# Designing a Minibinder Against an ACT Domain-Containing Protein

The target is an ACT domain-containing protein from Chloroflexota. The site poses a mixed chemical problem. Near the start of the chain, a loop displays two neighboring arginines and a tryptophan. Beside it, helices offer small alanines interspersed with polar and charged residues, and a strand near the chain's end adds a greasy patch. A binder has to answer positive charge in one place and fit a shallow, largely nonpolar surface in another. Every structure and every binding effect described here is computed; none has been measured.

Target sequence: MTATRRCLPEWTRRAPLQLRLLAPEFAVCRLDQHAAIPGWATAGPFYAITRTGRELSIVCPAEQVPQEVHCQRGWRCLEVDGPLDFSLIGVLASLTAPLAQAGVSVFALSTYDTDYLMVQISNLDRAITALAAAGHMVHPE

Starting minibinder, 66 residues: MKYEVVSVHKFKDEDGDEYYAILLREVKTGVYDVVPFDNDPDEWMNTIFDDGEIDADELDAIEKAQ

Predicted complex (target, then binder):
Amino acid sequence: MTATRRCLPEWTRRAPLQLRLLAPEFAVCRLDQHAAIPGWATAGPFYAITRTGRELSIVCPAEQVPQEVHCQRGWRCLEVDGPLDFSLIGVLASLTAPLAQAGVSVFALSTYDTDYLMVQISNLDRAITALAAAGHMVHPE
Amino acid sequence: MKYEVVSVHKFKDEDGDEYYAILLREVKTGVYDVVPFDNDPDEWMNTIFDDGEIDADELDAIEKAQ
Repeated sequence: MTATRRCLPEWTRRAPLQLRLLAPEFAVCRLDQHAAIPGWATAGPFYAITRTGRELSIVCPAEQVPQEVHCQRGWRCLEVDGPLDFSLIGVLASLTAPLAQAGVSVFALSTYDTDYLMVQISNLDRAITALAAAGHMVHPE
Repeated sequence: MKYEVVSVHKFKDEDGDEYYAILLREVKTGVYDVVPFDNDPDEWMNTIFDDGEIDADELDAIEKAQ
């Protein structure tokens, strides 16, 4: 990686991370809190299912979501190369701070091994630019 | 080594000063890179990157020119 760091902010002094842009477009879906988890929700390279007392929230590849489902499409996902040690400090902040400074809204998810950043397609190039300017490496899938 | 010019964005550095960031993608690997540019590159971008691609020598020249 040969990215210049001449103009990079001081907060980018964390060790650079590698991210991979997942191929699918994703959707964020809202189902009733009592709904059964649909079969379409559990396929693809990444999905996240969260049930609360108010909703069943599903993140999954958009193409497998039926047209009638209440959802927001047009998301892309950046996977942080893991596994990340639990003792690491400021990993998510080192990603979200440059995005916030660039005016990019992010929807973040964490797993045992790593973090995932969801950005809208309309902001994707700006998000990648901000992350690369912060010294991170972004790979295609 | 060849890069595709993907987009140009205006950002602020840590001190609040504006700069431009040119988003590049390496043609062979697809890996993204960025070049900071102090001035609005619009007219110069059209001249320098006529085919939408630049090579490593052109990238180095841009970095050295600032």

The starting design meets the target mainly through three strands. It is the first incumbent, the design against which each mutant is compared.

## 1. V6M + D13E + V31K

This mutant alters two positions on strand 1 and one on strand 3, and its computed binding goes down; the incumbent stays. In the incumbent, Val6 only grazes target Asp125, the backbone of Asp13 hydrogen-bonds to target Gln101, and Val31 rests against target His139. The mutant yields no reliable pose, so its new contacts are unknown. Lysine may suit a nonpolar contact poorly, but the three effects cannot be separated.

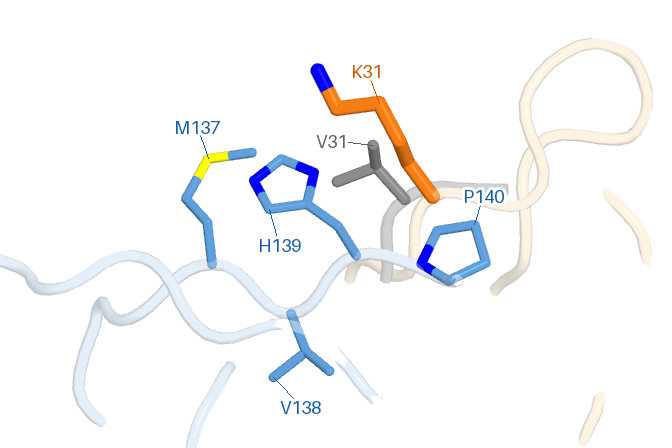
Close-up of V31K near target Met137, Val138, His139 and Pro140, with the old side chain gray, the new one orange and target residues blue. The close-ups each come from a single predicted structure, whose polar contacts are dashed; some don't hold up in repeat predictions, and the text doesn't count them.

## 2. Y19F + L23E

Both mutations lie on strand 2, and predicted binding is far weaker, so neither is kept. Tyr19 has only a marginal contact with target Ala133, whereas Leu23 sits against target Asp125, Ile128 and Thr129. No dependable pose emerges for the mutant. Glu23 would bring negative charge toward Asp125, a likely source of trouble, though Y19F is not excluded as a contributor.

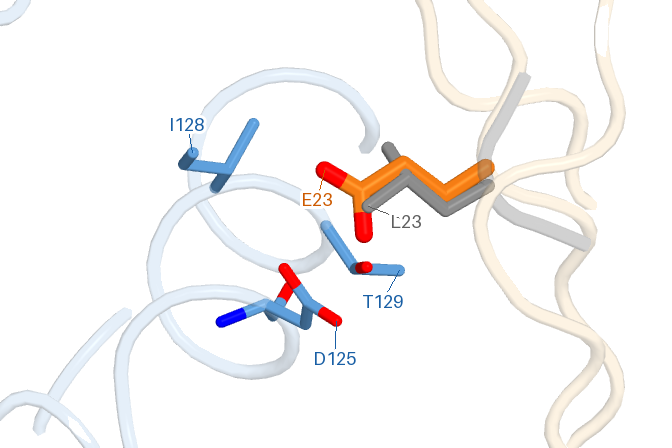
Close-up of L23E laid onto the earlier design's pose, with target Asp125, Ile128 and Thr129.

## 3. V34A + F49A

With one mutation on strand 3 and one in a loop, this mutant is computed to be favorable and becomes the incumbent. Val34 lies against target Ala132 and Ala133; Ala34 keeps both and adds Thr129. Residue 49 has no steady target contact before or after. Val31 also gains contact with target Met137. A smaller side chain plausibly fits this alanine-lined surface better, but F49A may share the credit.

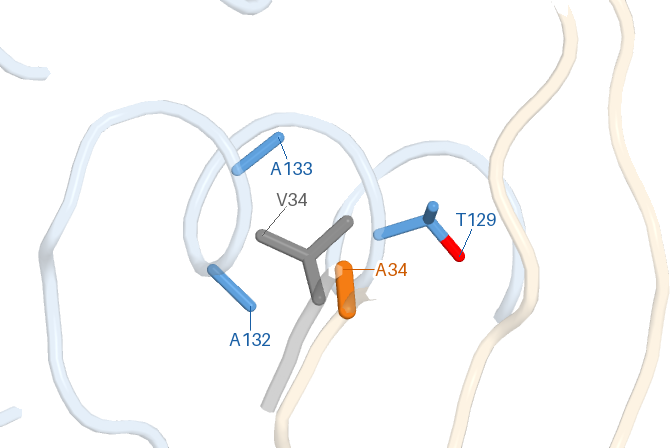
Close-up of V34A with target Thr129, Ala132 and Ala133.

## 4. V27I

This loop mutation leaves predicted affinity essentially level, and the incumbent stands. Neither valine nor isoleucine at position 27 has a steady target contact. Elsewhere, binder Asp13 forms a salt bridge with target Arg6, yet the prediction does not improve. The swap itself is conservative, one nonpolar side chain for a slightly larger one.

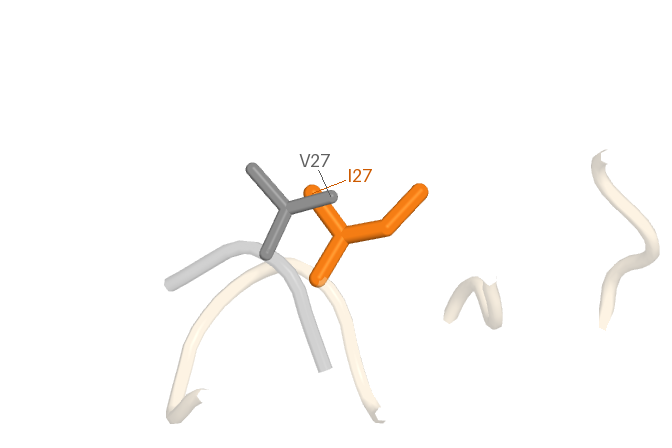
Close-up of V27I, where no target residue is close enough to be drawn.

## 5. F11L + D33A + M45I

Mutated on strands 1 and 3 and on helix 1, this design shows a rise in predicted affinity and replaces the incumbent. Leu11 retains the contacts of Phe11 with target Ala102, Arg126 and Thr129. Position 33 remains at the margin of target Ala132, and position 45 has no steady contact either way. The backbone hydrogen bond from Lys12 to target Gln101 disappears. Removing a charge beside Ala132 may help, but the gain cannot be assigned to one mutation.

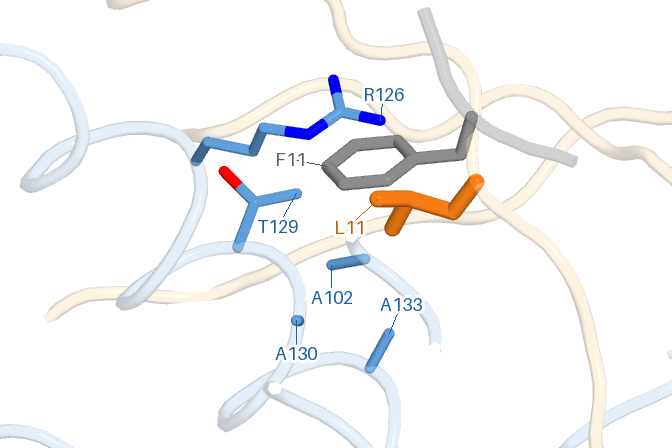
Close-up of F11L with target Ala102, Arg126, Thr129, Ala130 and Ala133.

## 6. V27I + V35N

A loop mutation joins one on strand 3 here, and predicted binding is weaker; both are set aside. Neither position has a steady target contact before or after. Binder Glu14 even gains a hydrogen bond to target Trp11 and contact with Pro9, so the contacts do not explain the loss. Because V27I alone is neutral in an earlier background, suspicion falls on the polar Asn35, without proof.

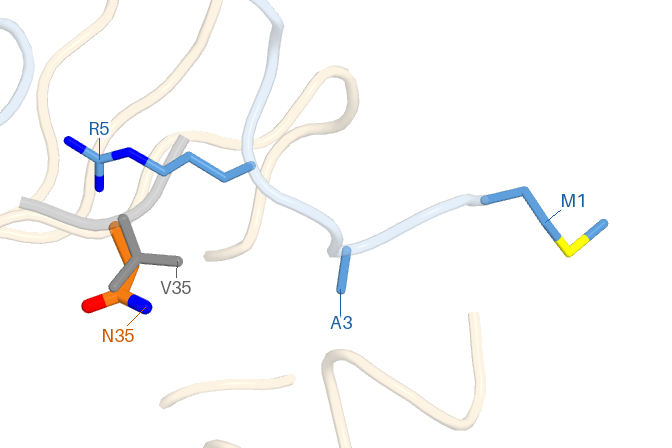
Close-up of V35N with target Met1, Ala3 and Arg5.

## 7. I48V

For this single mutation on helix 1, computed binding goes up, and Val48 enters the incumbent. The residue has no steady target contact in either form, so its influence must be indirect. The pose shifts: binder Asp13 now pairs with target Arg6, and Tyr19 reaches Arg6 and Leu8. How the loss of one methylene group produces this shift is not clear from the contacts.

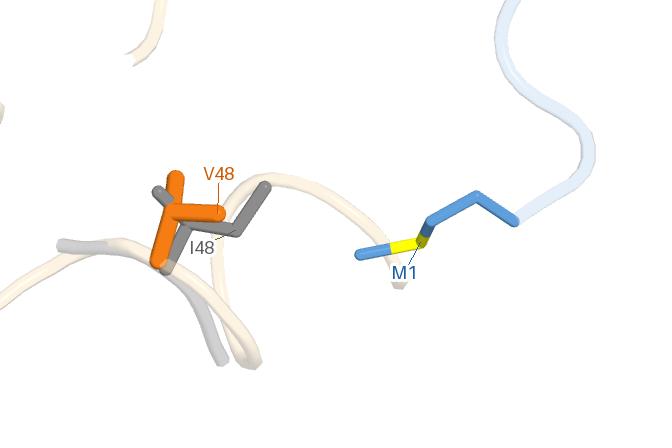
Close-up of I48V with target Met1.

## 8. E14V

Replacing this loop glutamate makes predicted affinity fall, and Glu14 is retained. In the incumbent it hydrogen-bonds to target Trp11 and lies against it. Val14 instead touches target Cys7, Leu8 and Pro9. The pose moves, costing the Asp13–Arg6 salt bridge and the contacts of Tyr19 with Leu8 and Val35 with Arg5, while Tyr19 gains Cys7. Valine's side chain cannot hydrogen-bond, which probably contributes to the loss.

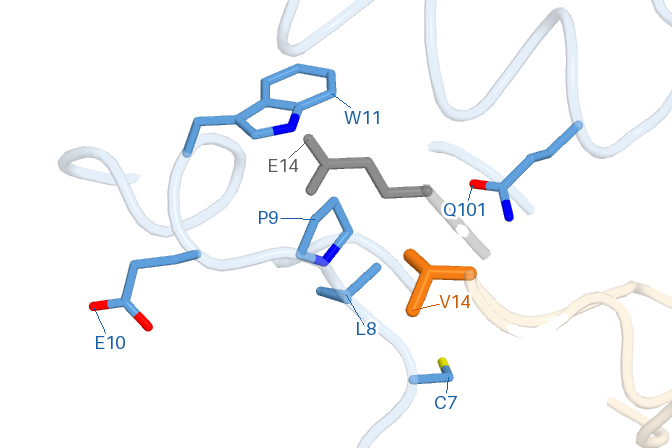
Close-up of E14V with target Cys7, Leu8, Pro9, Glu10, Trp11 and Gln101.

## 9. E14F

The same loop position now receives an aromatic ring, and the mutant is computed to be unfavorable; the incumbent is unchanged. Phe14 gives up the hydrogen bond to target Trp11 but contacts Leu8, Pro9, Ala97 and Gln101. Around it, Val35 and Leu59 gain target Met1 and Pro36 gains Thr4, while Tyr19 loses Leu8, Ala34 loses Thr129 and Val35 loses Arg5. Added nonpolar bulk apparently does not replace glutamate's polar role.

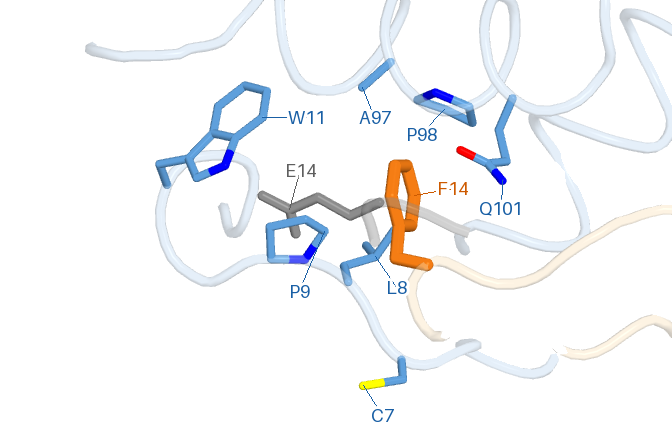
Close-up of E14F with target Cys7, Leu8, Pro9, Trp11, Ala97, Pro98 and Gln101.

## 10. F37L + E63R

This pair, on strand 3 and helix 2, is predicted to bind far more weakly and is not carried forward. Phe37 covers target Ala3, Thr4 and Arg5; Leu37 holds none of them steadily. Glu63 forms a salt bridge with target Arg5, which Arg63 cannot do, since the two charges would repel. The backbone bond from Asp13 to Gln101 is lost too, as are the contacts of Tyr19 with Leu8 and Val35 with Arg5. The shares of the two mutations remain open.

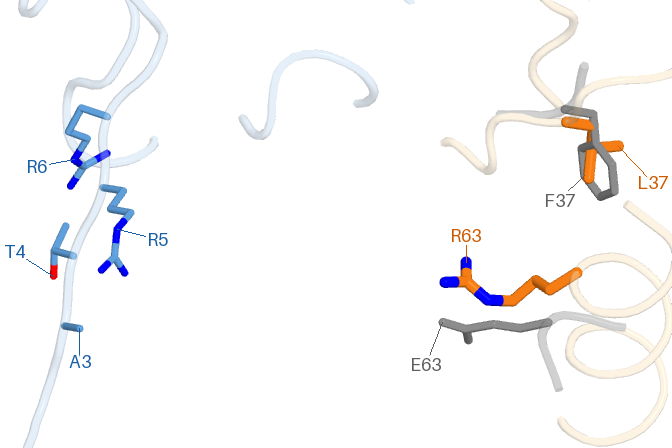
Close-up of F37L + E63R with target Ala3, Thr4, Arg5 and Arg6.

## 11. L23Y + E43R + L59A

Spread over strand 2 and both helices, these mutations bring a large drop in computed binding, and the incumbent remains. Leu23 contacts target Asp125 and Thr129, Glu43 lies at the fringe of Met1, and the backbone of Leu59 hydrogen-bonds to Arg5. The mutant's pose is too uncertain to read. Tyrosine is bulkier and more polar than leucine, which may disturb position 23, but no single mutation can be blamed.

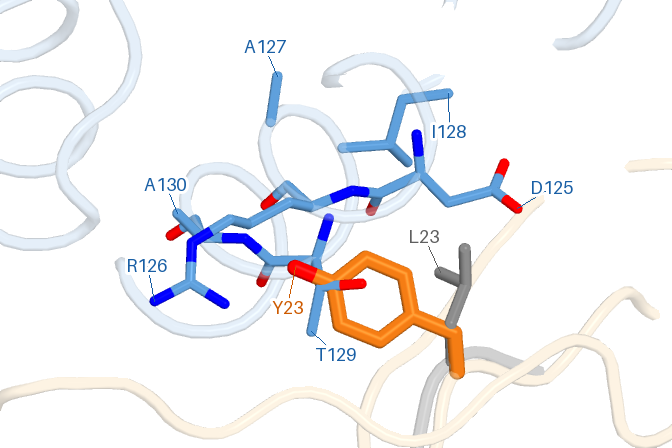
Close-up of L23Y laid onto the earlier design's pose, with target Asp125, Arg126, Ala127, Ile128, Thr129 and Ala130.

## 12. D38P + D57E + E63Y

One loop and two helix 2 positions change, and predicted binding is weaker; none of the mutations is adopted. Asp38 contacts target Thr4 and Arg6, sharing a backbone-to-backbone hydrogen bond with the former and a salt bridge with the latter. Glu63 pairs with Arg5. Neither Pro38 nor Tyr63 keeps a steady contact, and position 57 has none in either form. As the pose shifts, Leu11 loses Ala102 and Arg126, and Asp13 loses its salt bridge to Arg6. Removing two negative charges facing arginines is a reasonable explanation, though the mutations are not isolated.

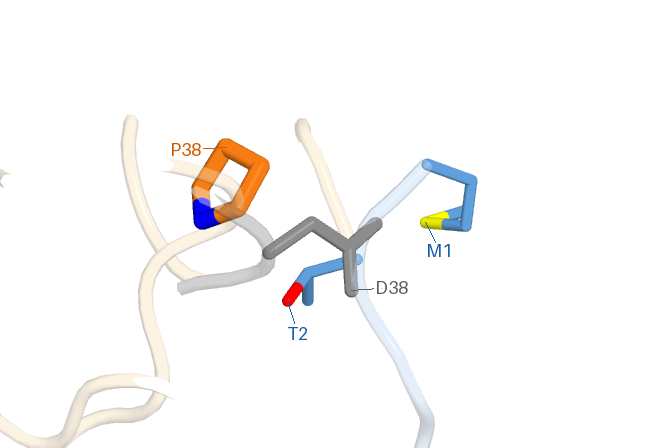
Close-up of D38P, with the old binder laid onto the new pose, near target Met1 and Thr2.

## 13. K2R

This strand 1 mutation lowers predicted affinity, so Lys2 stays. Neither side chain has a steady target contact, and the positive charge is preserved. The visible differences lie elsewhere: Asn39 loses its hydrogen bond to the backbone of target Thr2 and its contact with Ala3, and Ile62 also leaves Ala3. Why so mild a substitution should have this effect is not evident.

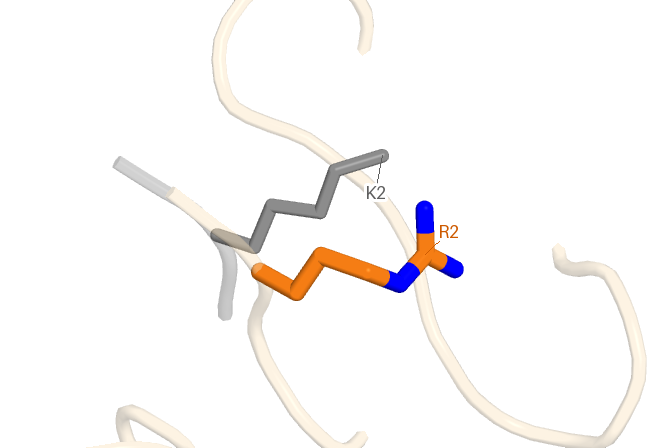
Close-up of K2R, where no target residue is close enough to be drawn.

## 14. G30W + A33F + E63A

Two strand 3 positions and one on helix 2 are mutated, and the design is computed to be strongly unfavorable; the incumbent holds. Gly30 and Ala33 sit at the edge of contact with target Pro140 and Ala132, while Glu63 forms its salt bridge with Arg5. The mutant has no trustworthy pose. Large aromatic rings in place of two very small residues may crowd the interface, but the loss of Glu63's charge is an equally open cause.

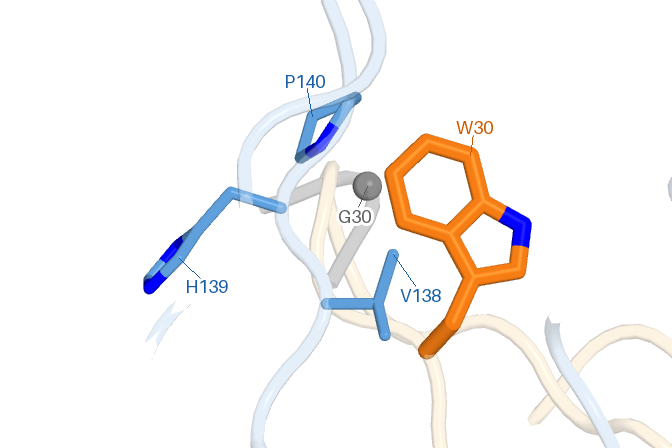
Close-up of G30W laid onto the earlier design's pose, with target Val138, His139 and Pro140.

## 15. V31N + Y32K

For these adjacent strand 3 mutations, predicted binding is much weaker, and both are left out. Val31 makes only slight contact with target residues Met137 to Pro140; Asn31 rests on Pro140. Tyr32 contacts Ile128 and Val138 and shares a backbone-to-backbone hydrogen bond with Val138. Lys32 keeps Ile128 and gains a salt bridge with Asp125, but in a different pose. The new charge pair evidently does not offset the other changes, whose separate costs are unknown.

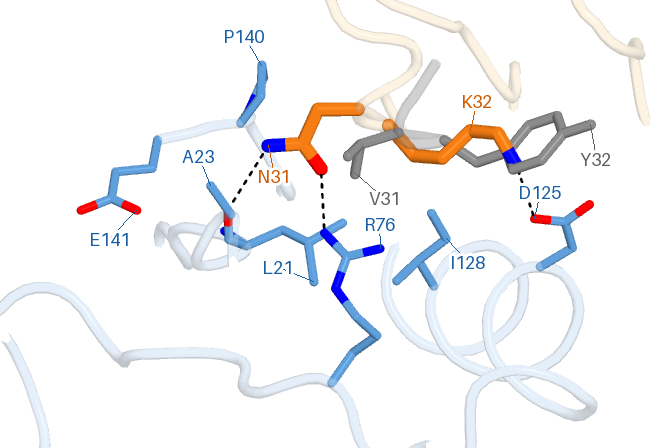
Close-up of V31N + Y32K, with the old binder laid onto the new pose, near target Leu21, Ala23, Arg76, Asp125, Ile128, Pro140 and Glu141.

## 16. F37Y

A single mutation on strand 3 sends predicted affinity down sharply, and Phe37 is kept. Phe37 lies against target Ala3, Thr4 and Arg5, whereas Tyr37 has no steady contact. The pose shifts, with Leu11 losing Ala102 and Arg126 and Glu14 leaving Trp11; a backbone hydrogen bond from Lys12 to Gln101 is the only gain. Since tyrosine keeps the ring, its added polar hydroxyl is the likely problem.

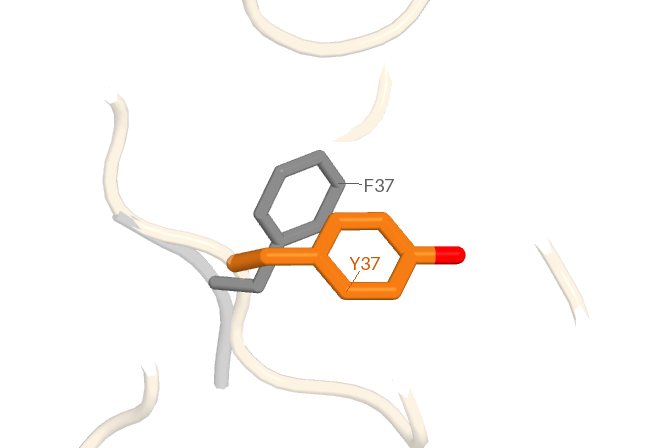
Close-up of F37Y, with the old binder laid onto the new pose, where no target residue is close enough to be drawn.

## 17. F37L

Leucine alone at this strand 3 position also makes computed binding go down by a large margin, and the incumbent stands. Contact with target Ala3, Thr4 and Arg5 vanishes. The pose shifts, separating Tyr19 from Leu8 and Val35 from Arg5 and breaking the backbone-to-backbone hydrogen bond between Pro36 and Arg6. Leucine is nonpolar but lacks the aromatic ring, which appears to matter here. The result shows that F37L is damaging without E63R, though it does not clear the latter.

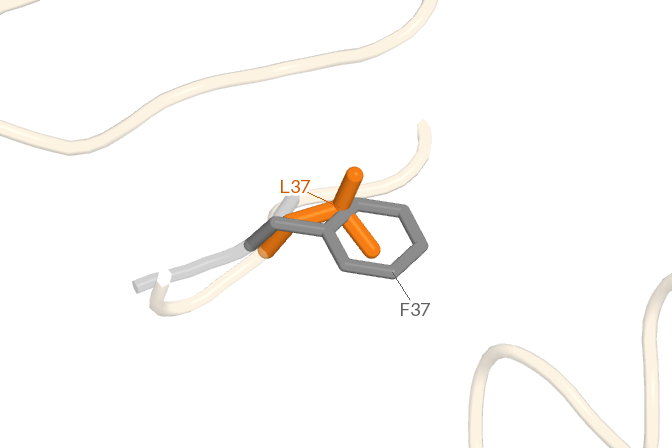
Close-up of F37L, with the old binder laid onto the new pose, where no target residue is close enough to be drawn.

## The overall best design

The best design is the incumbent established by I48V. It carries F11L, D33A, V34A, M45I, I48V and F49A, and its predicted binding is far stronger than that of the starting design.

Final sequence: MKYEVVSVHKLKDEDGDEYYAILLREVKTGVYAAVPFDNDPDEWINTVADDGEIDADELDAIEKAQ

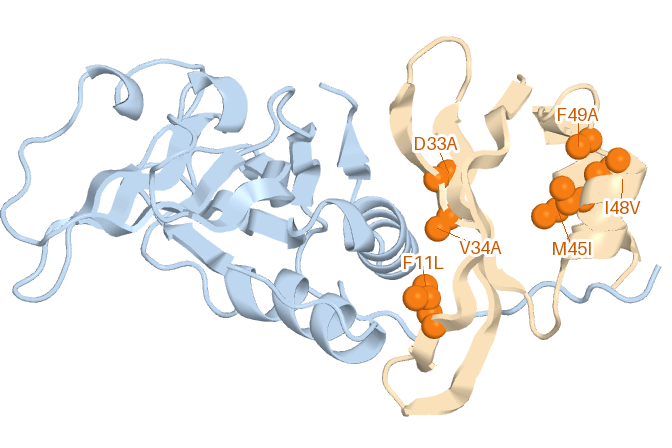
The whole final complex, with the target pale blue, the binder pale orange and the side chains that differ from the start shown as orange spheres.

## What this target wants from a binder

The predictions favor an aromatic, nonpolar side chain at position 37, against target Ala3, Thr4 and Arg5. This is the clearest lesson, because tyrosine and leucine each fail there alone. Glutamate is favored at position 14, beside target Trp11, where valine and phenylalanine both weaken the prediction.

Target Arg5 and Arg6 call for negative charge. Glu63, Asp38 and Asp13 supply it in the final model, and every mutant that replaces one of them is predicted to be weaker, although always alongside other mutations. Against the helices, compact nonpolar residues seem to suit best: Leu11, Leu23 and Ala34, with Ala33 at the margin. Tyr32 serves target Ile128 and Val138. Support for these choices is likewise shared among combined mutations.

What the predictions advise against is polarity at position 37, loss of the hydrogen-bonding side chain at 14 and, more tentatively, charge at 23, polar replacements at 31 and bulk at 30 and 33. Positions without direct contact also deserve care: I48V helps and K2R hurts, and the contacts do not fully explain either.